# Reading a nanobody interface on a carboxypeptidase regulatory-like domain

The nanobody covered a patch of β-strands and adjoining loops on a carboxypeptidase regulatory-like domain-containing protein from Bacteroidota. A tryptophan and two isoleucines made one part of this surface hydrophobic, while acidic side chains and backbone groups lined another.

Target sequence: MKKRMFTTGVALAMVAGLFAFTTTQSGIVGKVAPADGASTVWAISGSDSAKSAVTSGSFSLAVKAGTYKVIVDAKEPYKDVTLENVEVKDGQATDLGEISLQQ

Starting nanobody (VHH): EVQLVESGGGLVQPGGSLRLSCAASGFTFSENWMSWVRQAPGKGLEWVATINRRGSYIDYVDSVKGRFTISRDNAKKSLYLQMNSLRAEDTAVYYCAKGGDSPYDFDSRGQGTLVTVSS

At the outset, binder Trp33 in CDR1, Tyr57 in CDR2 and Pro103 in CDR3 gathered around target Ile44, while polar CDR2 residues faced the target stretch from Asp73 to Asp80. Numbering is sequential along each chain.

Every structure and binding outcome here came from computation rather than experiment. Each variant was made by editing the incumbent, the best binder up to that point, and was then compared with it.

## 1. Variant p.Asn52Lys

The edit p.Asn52Lys was predicted to weaken binding greatly. In CDR2, Asn52 had hydrogen-bonded to target Asp80; with lysine, the binder could not be placed reliably. A positive charge looks suitable beside an aspartate, but the longer chain probably did not fit where the compact amide had. The starting design remained the incumbent.

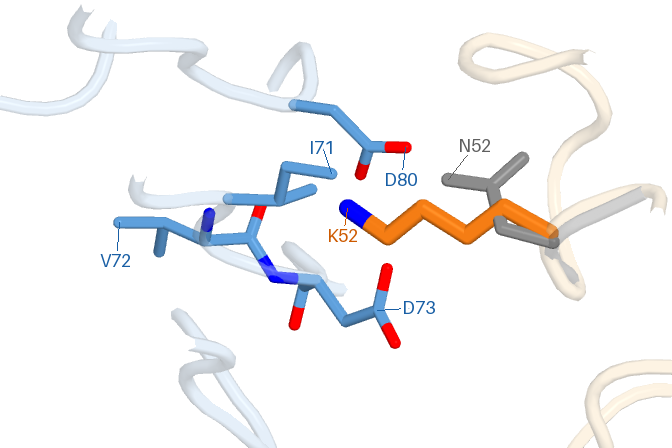
Binder p.Asn52Lys laid onto the earlier pose, with the old side chain gray, the new one orange and target Ile71, Val72, Asp73 and Asp80 blue. Throughout, dashed lines are the polar contacts of just the one model drawn; the text follows the consensus of the predictions, so the two can differ.

## 2. Variant p.Trp33Phe with p.Pro103Gly

The changes were p.Trp33Phe and p.Pro103Gly, and the modelled hold on the target became far looser. Binder Trp33 and Pro103 had both rested against target Trp42 and Ile44, with Trp33 also hydrogen-bonding to target Asp73. No dependable pose remained. Shrinking both plausibly removed too much hydrophobic surface, although this variant could not apportion the loss. Neither edit was kept.

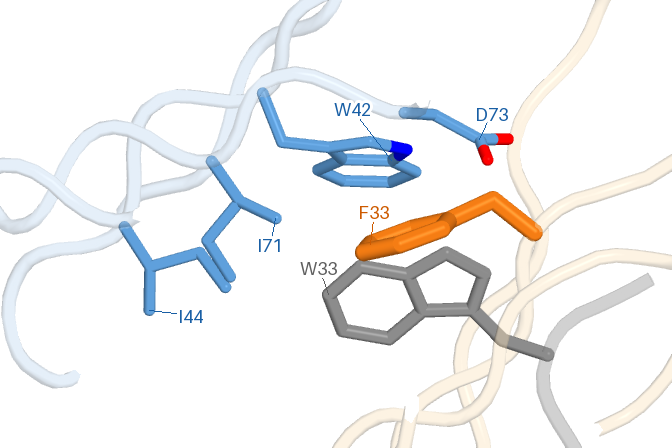
The p.Trp33Phe edit beside target Trp42, Ile44, Ile71 and Asp73.

## 3. Variant p.Arg54Trp

One would expect the p.Arg54Trp variant to bind much more weakly than the incumbent. Arg54 in CDR2 had formed a salt bridge with target Glu76 and hydrogen bonds to the backbone of target Ala74 and Tyr78. Tryptophan gave no convincing complex and was dropped. A bulky, neutral indole presumably could not satisfy this acidic loop.

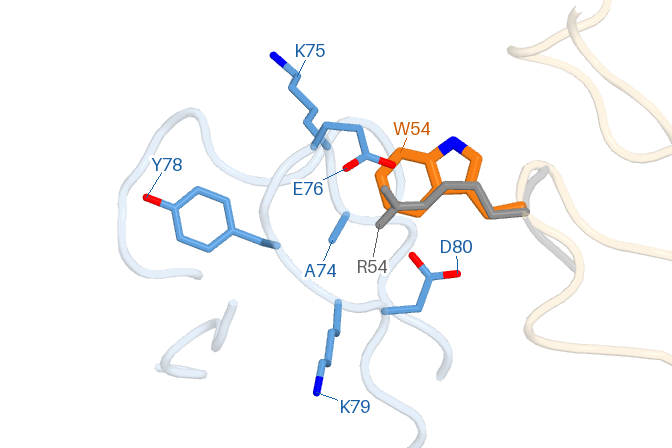
Binder p.Arg54Trp laid onto the earlier pose, near target Ala74, Glu76, Tyr78 and Asp80.

## 4. Variant p.Arg53Asp

Taken on its own, p.Arg53Asp appeared to disfavor binding in the prediction. Arg53 in CDR2 had leaned on target Asp73 and hydrogen-bonded to target Ser39 and the Ala74 backbone. With aspartate the placement became uncertain, perhaps because a short acid lacked the reach and was repelled by Asp73. Arginine stayed.

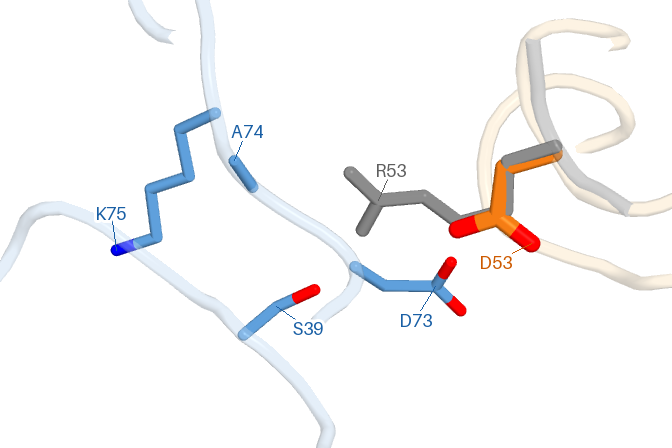
Binder p.Arg53Asp laid onto the earlier pose, near target Ser39, Asp73 and Ala74.

## 5. Variant p.Pro103Gly

The computed outcome of p.Pro103Gly was a loss of binding. The CDR3 proline had sat against target Trp42, Ile44 and Ser49, whereas glycine only grazed Trp42 and Ser49, and the binder shifted. Removing the ring likely cost both packing surface and loop rigidity, so proline was retained.

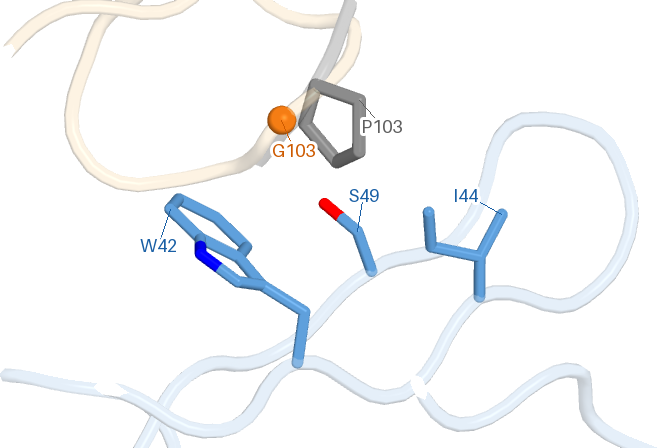
Binder p.Pro103Gly beside target Trp42, Ile44 and Ser49.

## 6. Variant p.Ser56Asn

Once p.Ser56Asn was made, the predicted interaction was severely undermined. Ser56 in CDR2 had nestled against target Asp80 and hydrogen-bonded to it. Asparagine can also donate hydrogen bonds, yet it yielded no trustworthy pose, suggesting that the spacing suited a small hydroxyl. The starting design stood.

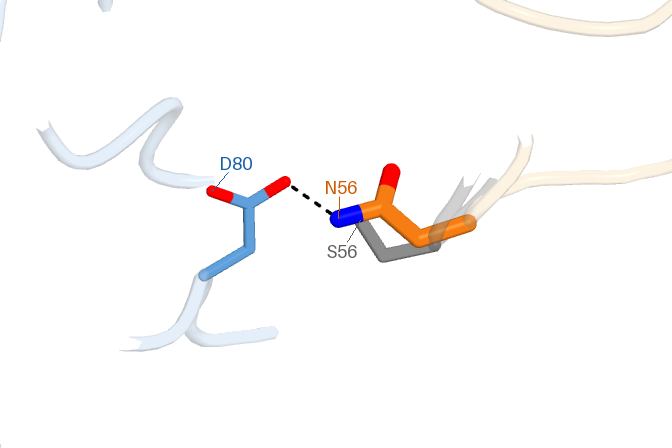
Binder p.Ser56Asn beside target Asp80.

## 7. Variant p.Tyr104Phe

The edit p.Tyr104Phe was predicted to strengthen binding. The CDR3 tyrosine had merely brushed target Ile44 and Gly46, but phenylalanine settled against target Ile44, Ser47 and Ser49. Without a hydroxyl needing water or a polar partner, the ring could presumably lie closer to the surface. This variant became the incumbent.

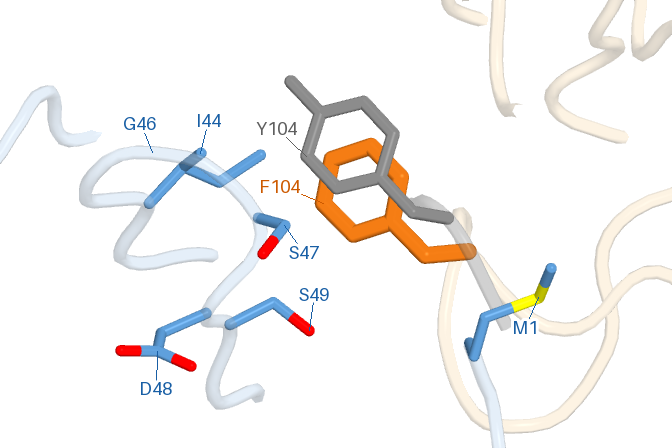
Binder p.Tyr104Phe beside target Ile44, Gly46, Ser47 and Ser49.

## 8. Variant p.Phe104Gly

With the change p.Phe104Gly, the binder's computed hold was much looser. Packing against target Ile44, Ser47 and Ser49 vanished, glycine made no lasting contact, and binder Trp33 lost its contact with target Ile71. The ring therefore seemed to help seat the binder beyond its own patch. Phe104 was kept.

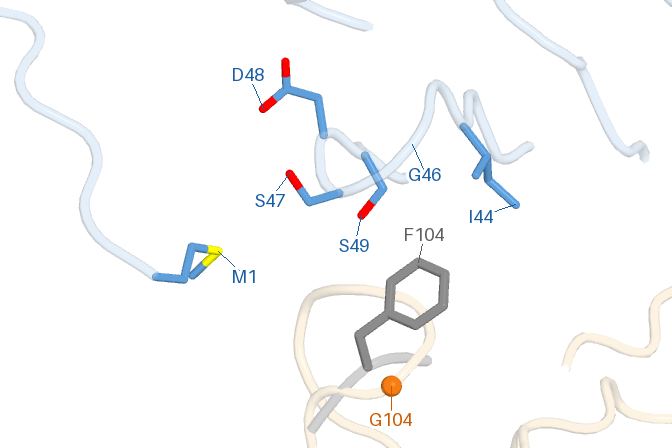
Binder p.Phe104Gly beside target Ile44, Ser47 and Ser49.

## 9. Variant p.Arg54Ile with p.Asp101Trp

The variant combining p.Arg54Ile and p.Asp101Trp would be expected to bind far more weakly. In the incumbent, binder Arg54 had paired with target Asp80 and held the nearby backbone, while Asp101 in CDR3 had paired with target Lys51. Hydrophobic replacements could supply neither salt bridge, a likely reason that no reliable pose emerged. Their separate costs were unresolved, and both were discarded.

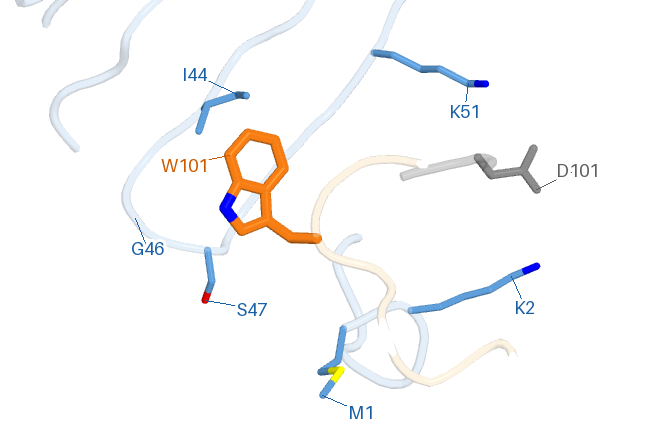
The p.Asp101Trp edit laid onto the earlier pose, with target Ile44, Ser47 and Lys51.

## 10. Variant p.Asp105Trp

By itself, p.Asp105Trp appeared to disfavor modelled binding. Asp105 in CDR3 had made no persistent contact. Tryptophan reached target Arg4, outside the main patch, but the binder moved and its Phe104 came away from target Ser49. The new contact may have come at the expense of better seating, and the edit was dropped.

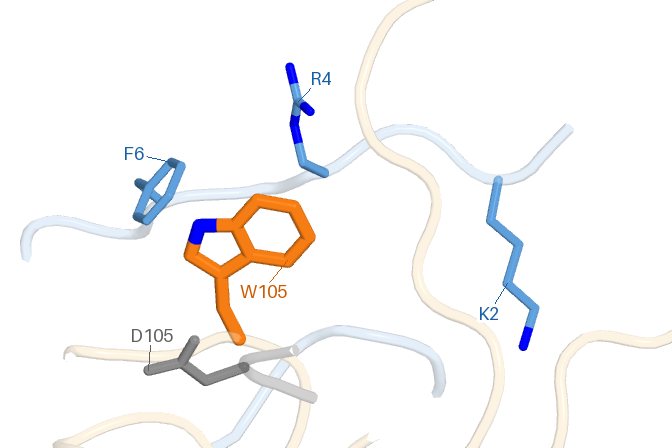
Binder p.Asp105Trp beside target Lys2, Arg4 and Phe6.

## 11. Variant p.Ser102Leu

The predicted outcome of p.Ser102Leu was no real change in binding. This CDR3 position exchanged a hydrogen bond to target Ser49 for packing against target Ala50, while binder Trp33 lost its hydrogen bond to target Asp73. The hydrophobic gain seemed to balance the polar losses, and the incumbent kept its serine.

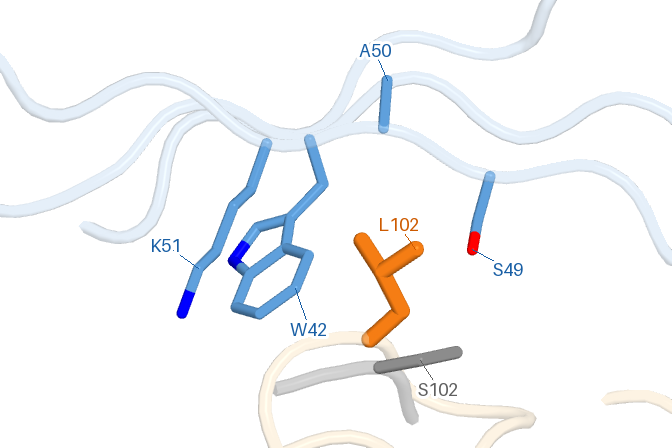
Binder p.Ser102Leu beside target Trp42, Ser49, Ala50 and Lys51.

## 12. Variant p.Ile58Thr

Once p.Ile58Thr was made, the modelled interaction was strengthened. Neither residue at this CDR2 position touched the target consistently, so direct contacts did not explain the gain. Binder Asn52 did acquire a hydrogen bond to target Asp73, hinting that the smaller, more polar threonine let the loop adjust. Thr58 joined Phe104 in the new incumbent.

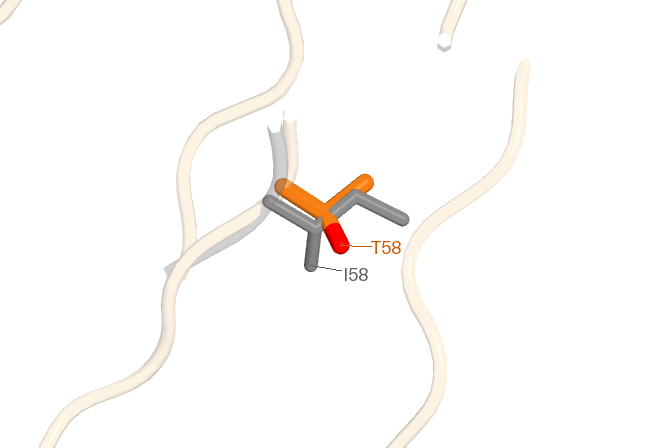
Binder p.Ile58Thr, with no target residue near enough to draw.

## 13. Variant p.Arg54Lys

The edit p.Arg54Lys sharply weakened predicted binding. Lysine preserved the salt bridges to target Glu76 and Asp80 and the hydrogen bonds to the target backbone at Ala74 and Tyr78. Elsewhere, however, binder Trp33 and Pro103 stopped packing against target Asp73 and Ser49, respectively, and binder Asp101 lost its bridge to target Lys51. Arginine's broad guanidinium may have engaged the loop in a geometry that better suited the remaining interface. It was retained.

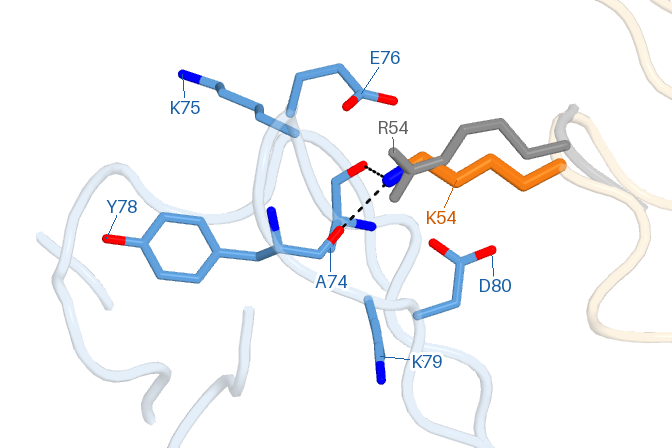
Binder p.Arg54Lys beside target Ala74, Glu76, Tyr78 and Asp80.

## 14. Variant p.Phe104Asn

The change was p.Phe104Asn, and the predicted grip was far looser. Where phenylalanine had covered target Ile44, Ser47 and Ser49, asparagine only skimmed Ser47, and binder Ser102 lost its hydrogen bond to Ser49. Together with the glycine and tyrosine results, this suggested a preference for a large nonpolar side chain. The incumbent was unchanged.

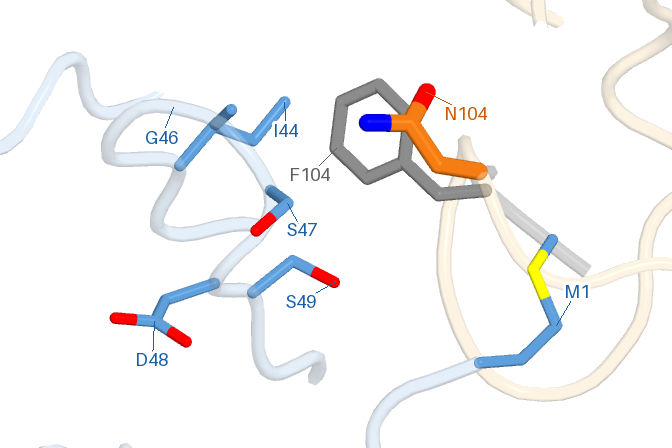
Binder p.Phe104Asn beside target Ile44, Ser47 and Ser49.

## 15. Variant p.Trp33Tyr

One would expect the p.Trp33Tyr variant to bind far less tightly than the incumbent. Binder Trp33 had spanned target Trp42, Ile44, Ile71 and Asp73, hydrogen-bonding to the last. Tyrosine produced no credible pose and was set aside. Although aromatic and able to donate a hydrogen bond, it probably could not reproduce the indole's breadth and shape.

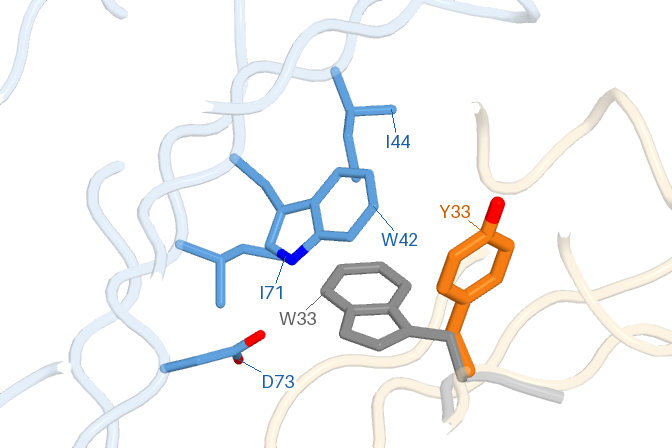
Binder p.Trp33Tyr beside target Trp42, Ile44, Ile71 and Asp73.

## 16. Variant p.Trp33Phe

Taken alone, p.Trp33Phe appeared strongly unfavorable to computed binding. Phenylalanine still met target Trp42 and Ile44 but no longer reached Ile71 or Asp73. Binder Asn52 lost its hydrogen bonds to target Asp73 and Asp80, and binder Arg53 its packing against Asp73; new contact between binder Arg54 and Asp80 did not compensate. The larger indole seemed to help position CDR2, and it stayed.

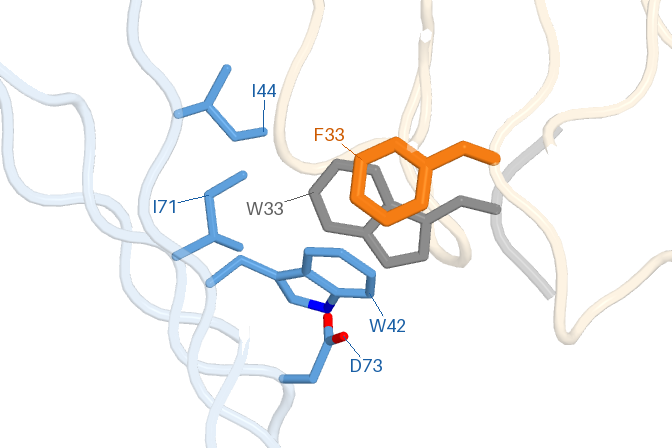
Binder p.Trp33Phe beside target Trp42, Ile44, Ile71 and Asp73.

## 17. Variant p.Ser102Arg

The outcome of p.Ser102Arg was a large predicted loss of binding. Arginine gave up serine's hydrogen bond to target Ser49 and made only glancing contact with target Trp42 and Ser49, although binder Pro103 gained packing against target Ile44. Leucine had shed the same bond without penalty, so arginine's length, or its charge near target Lys51, was the likelier problem. The edit was not kept.

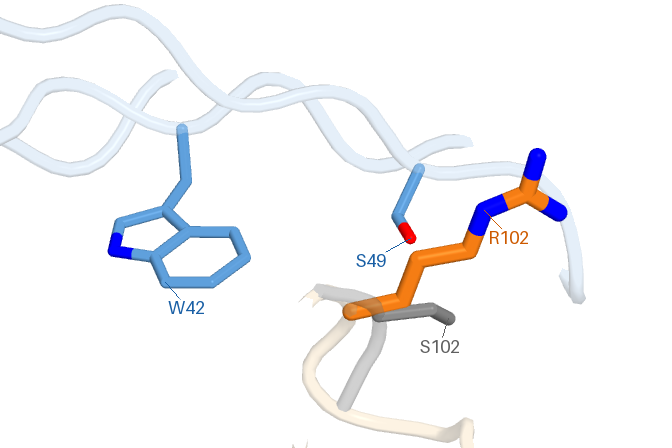
Binder p.Ser102Arg beside target Trp42 and Ser49.

## 18. Variant p.Arg53Lys with p.Ser56Ile

Once p.Arg53Lys and p.Ser56Ile were made, the computed interaction was badly undermined. Binder Arg53 had formed a salt bridge with target Asp73 and bonded to the Asp73 and Ala74 backbone, while binder Ser56 had hydrogen-bonded to target Asp80. No well-defined pose survived. Lysine's reduced hydrogen-bonding capacity, isoleucine's nonpolar bulk beside a carboxylate, or both could have been responsible. Neither was carried forward.

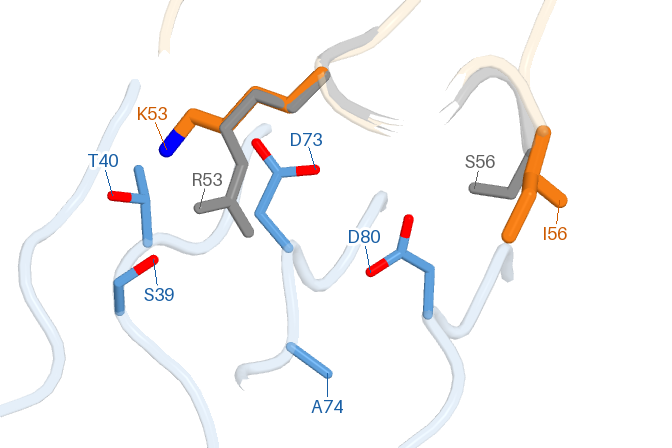
Binder p.Arg53Lys and p.Ser56Ile laid onto the earlier pose, near target Ser39, Asp73, Ala74 and Asp80.

## 19. Variant p.Gly99Ala with p.Ser102Leu

Together, p.Gly99Ala and p.Ser102Leu were predicted to strengthen binding. In CDR3, Leu102 traded the hydrogen bond to target Ser49 for packing against target Ala50 and Lys51, while position 99 made no sustained contact before or after. Target Asp73 lost its packing with binder Trp33 and Arg53 and its hydrogen bond to Trp33.

Alanine may have stiffened the loop and helped seat the leucine. However, it was never tried alone, and leucine's neutral result preceded Thr58, so neither edit could take sole credit. Both were kept.

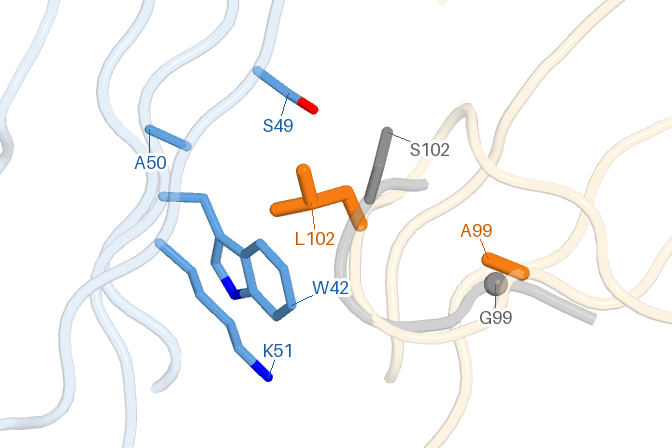
Binder p.Ser102Leu and p.Gly99Ala with target Trp42, Ser49, Ala50 and Lys51.

## The resulting nanobody

The best design carried p.Ile58Thr, p.Gly99Ala, p.Ser102Leu and p.Tyr104Phe. It was predicted to bind far better than the starting nanobody, and its interface was modelled with confidence.

Final sequence: EVQLVESGGGLVQPGGSLRLSCAASGFTFSENWMSWVRQAPGKGLEWVATINRRGSYTDYVDSVKGRFTISRDNAKKSLYLQMNSLRAEDTAVYYCAKAGDLPFDFDSRGQGTLVTVSS

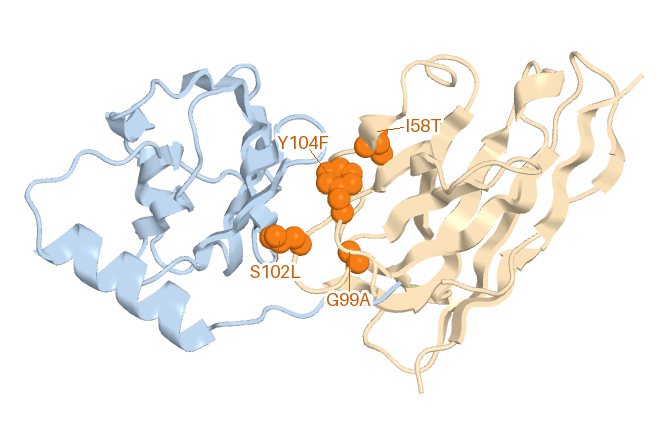
The whole final complex, with the target pale blue, the binder pale orange and side chains that differ from the start as orange spheres.

## What this target wants from a binder

Over target Trp42, Ile44 and their neighbors, the predictions favored closely fitting rings: tryptophan at binder position 33, proline at 103 and phenylalanine at 104. Binder Tyr57 also lay against target Ile44, Lys69 and Ile71, though it was never varied.

Facing target Asp73, Glu76 and Asp80, they favored a precise polar arrangement in CDR2, with compact hydrogen-bond donors at Asn52 and Ser56 and arginines at 53 and 54. Charge alone was insufficient, since even lysine at 54 greatly reduced predicted binding.

Near target Ala50 and Lys51, the favored design offered an acid at binder position 101 and leucine at 102, the latter improving predicted binding only in company with Ala99 and Thr58. The gain from Thr58 suggested that residues just off the interface also deserve attention.

The predictions argued against shrinking the binder's rings at 33, 103 and 104, enlarging Asn52 or Ser56, replacing either CDR2 arginine, or introducing arginine at 102 or tryptophan at 105. They favored preserving Trp33 and the CDR2 contacts while refining the nonpolar fit of CDR3.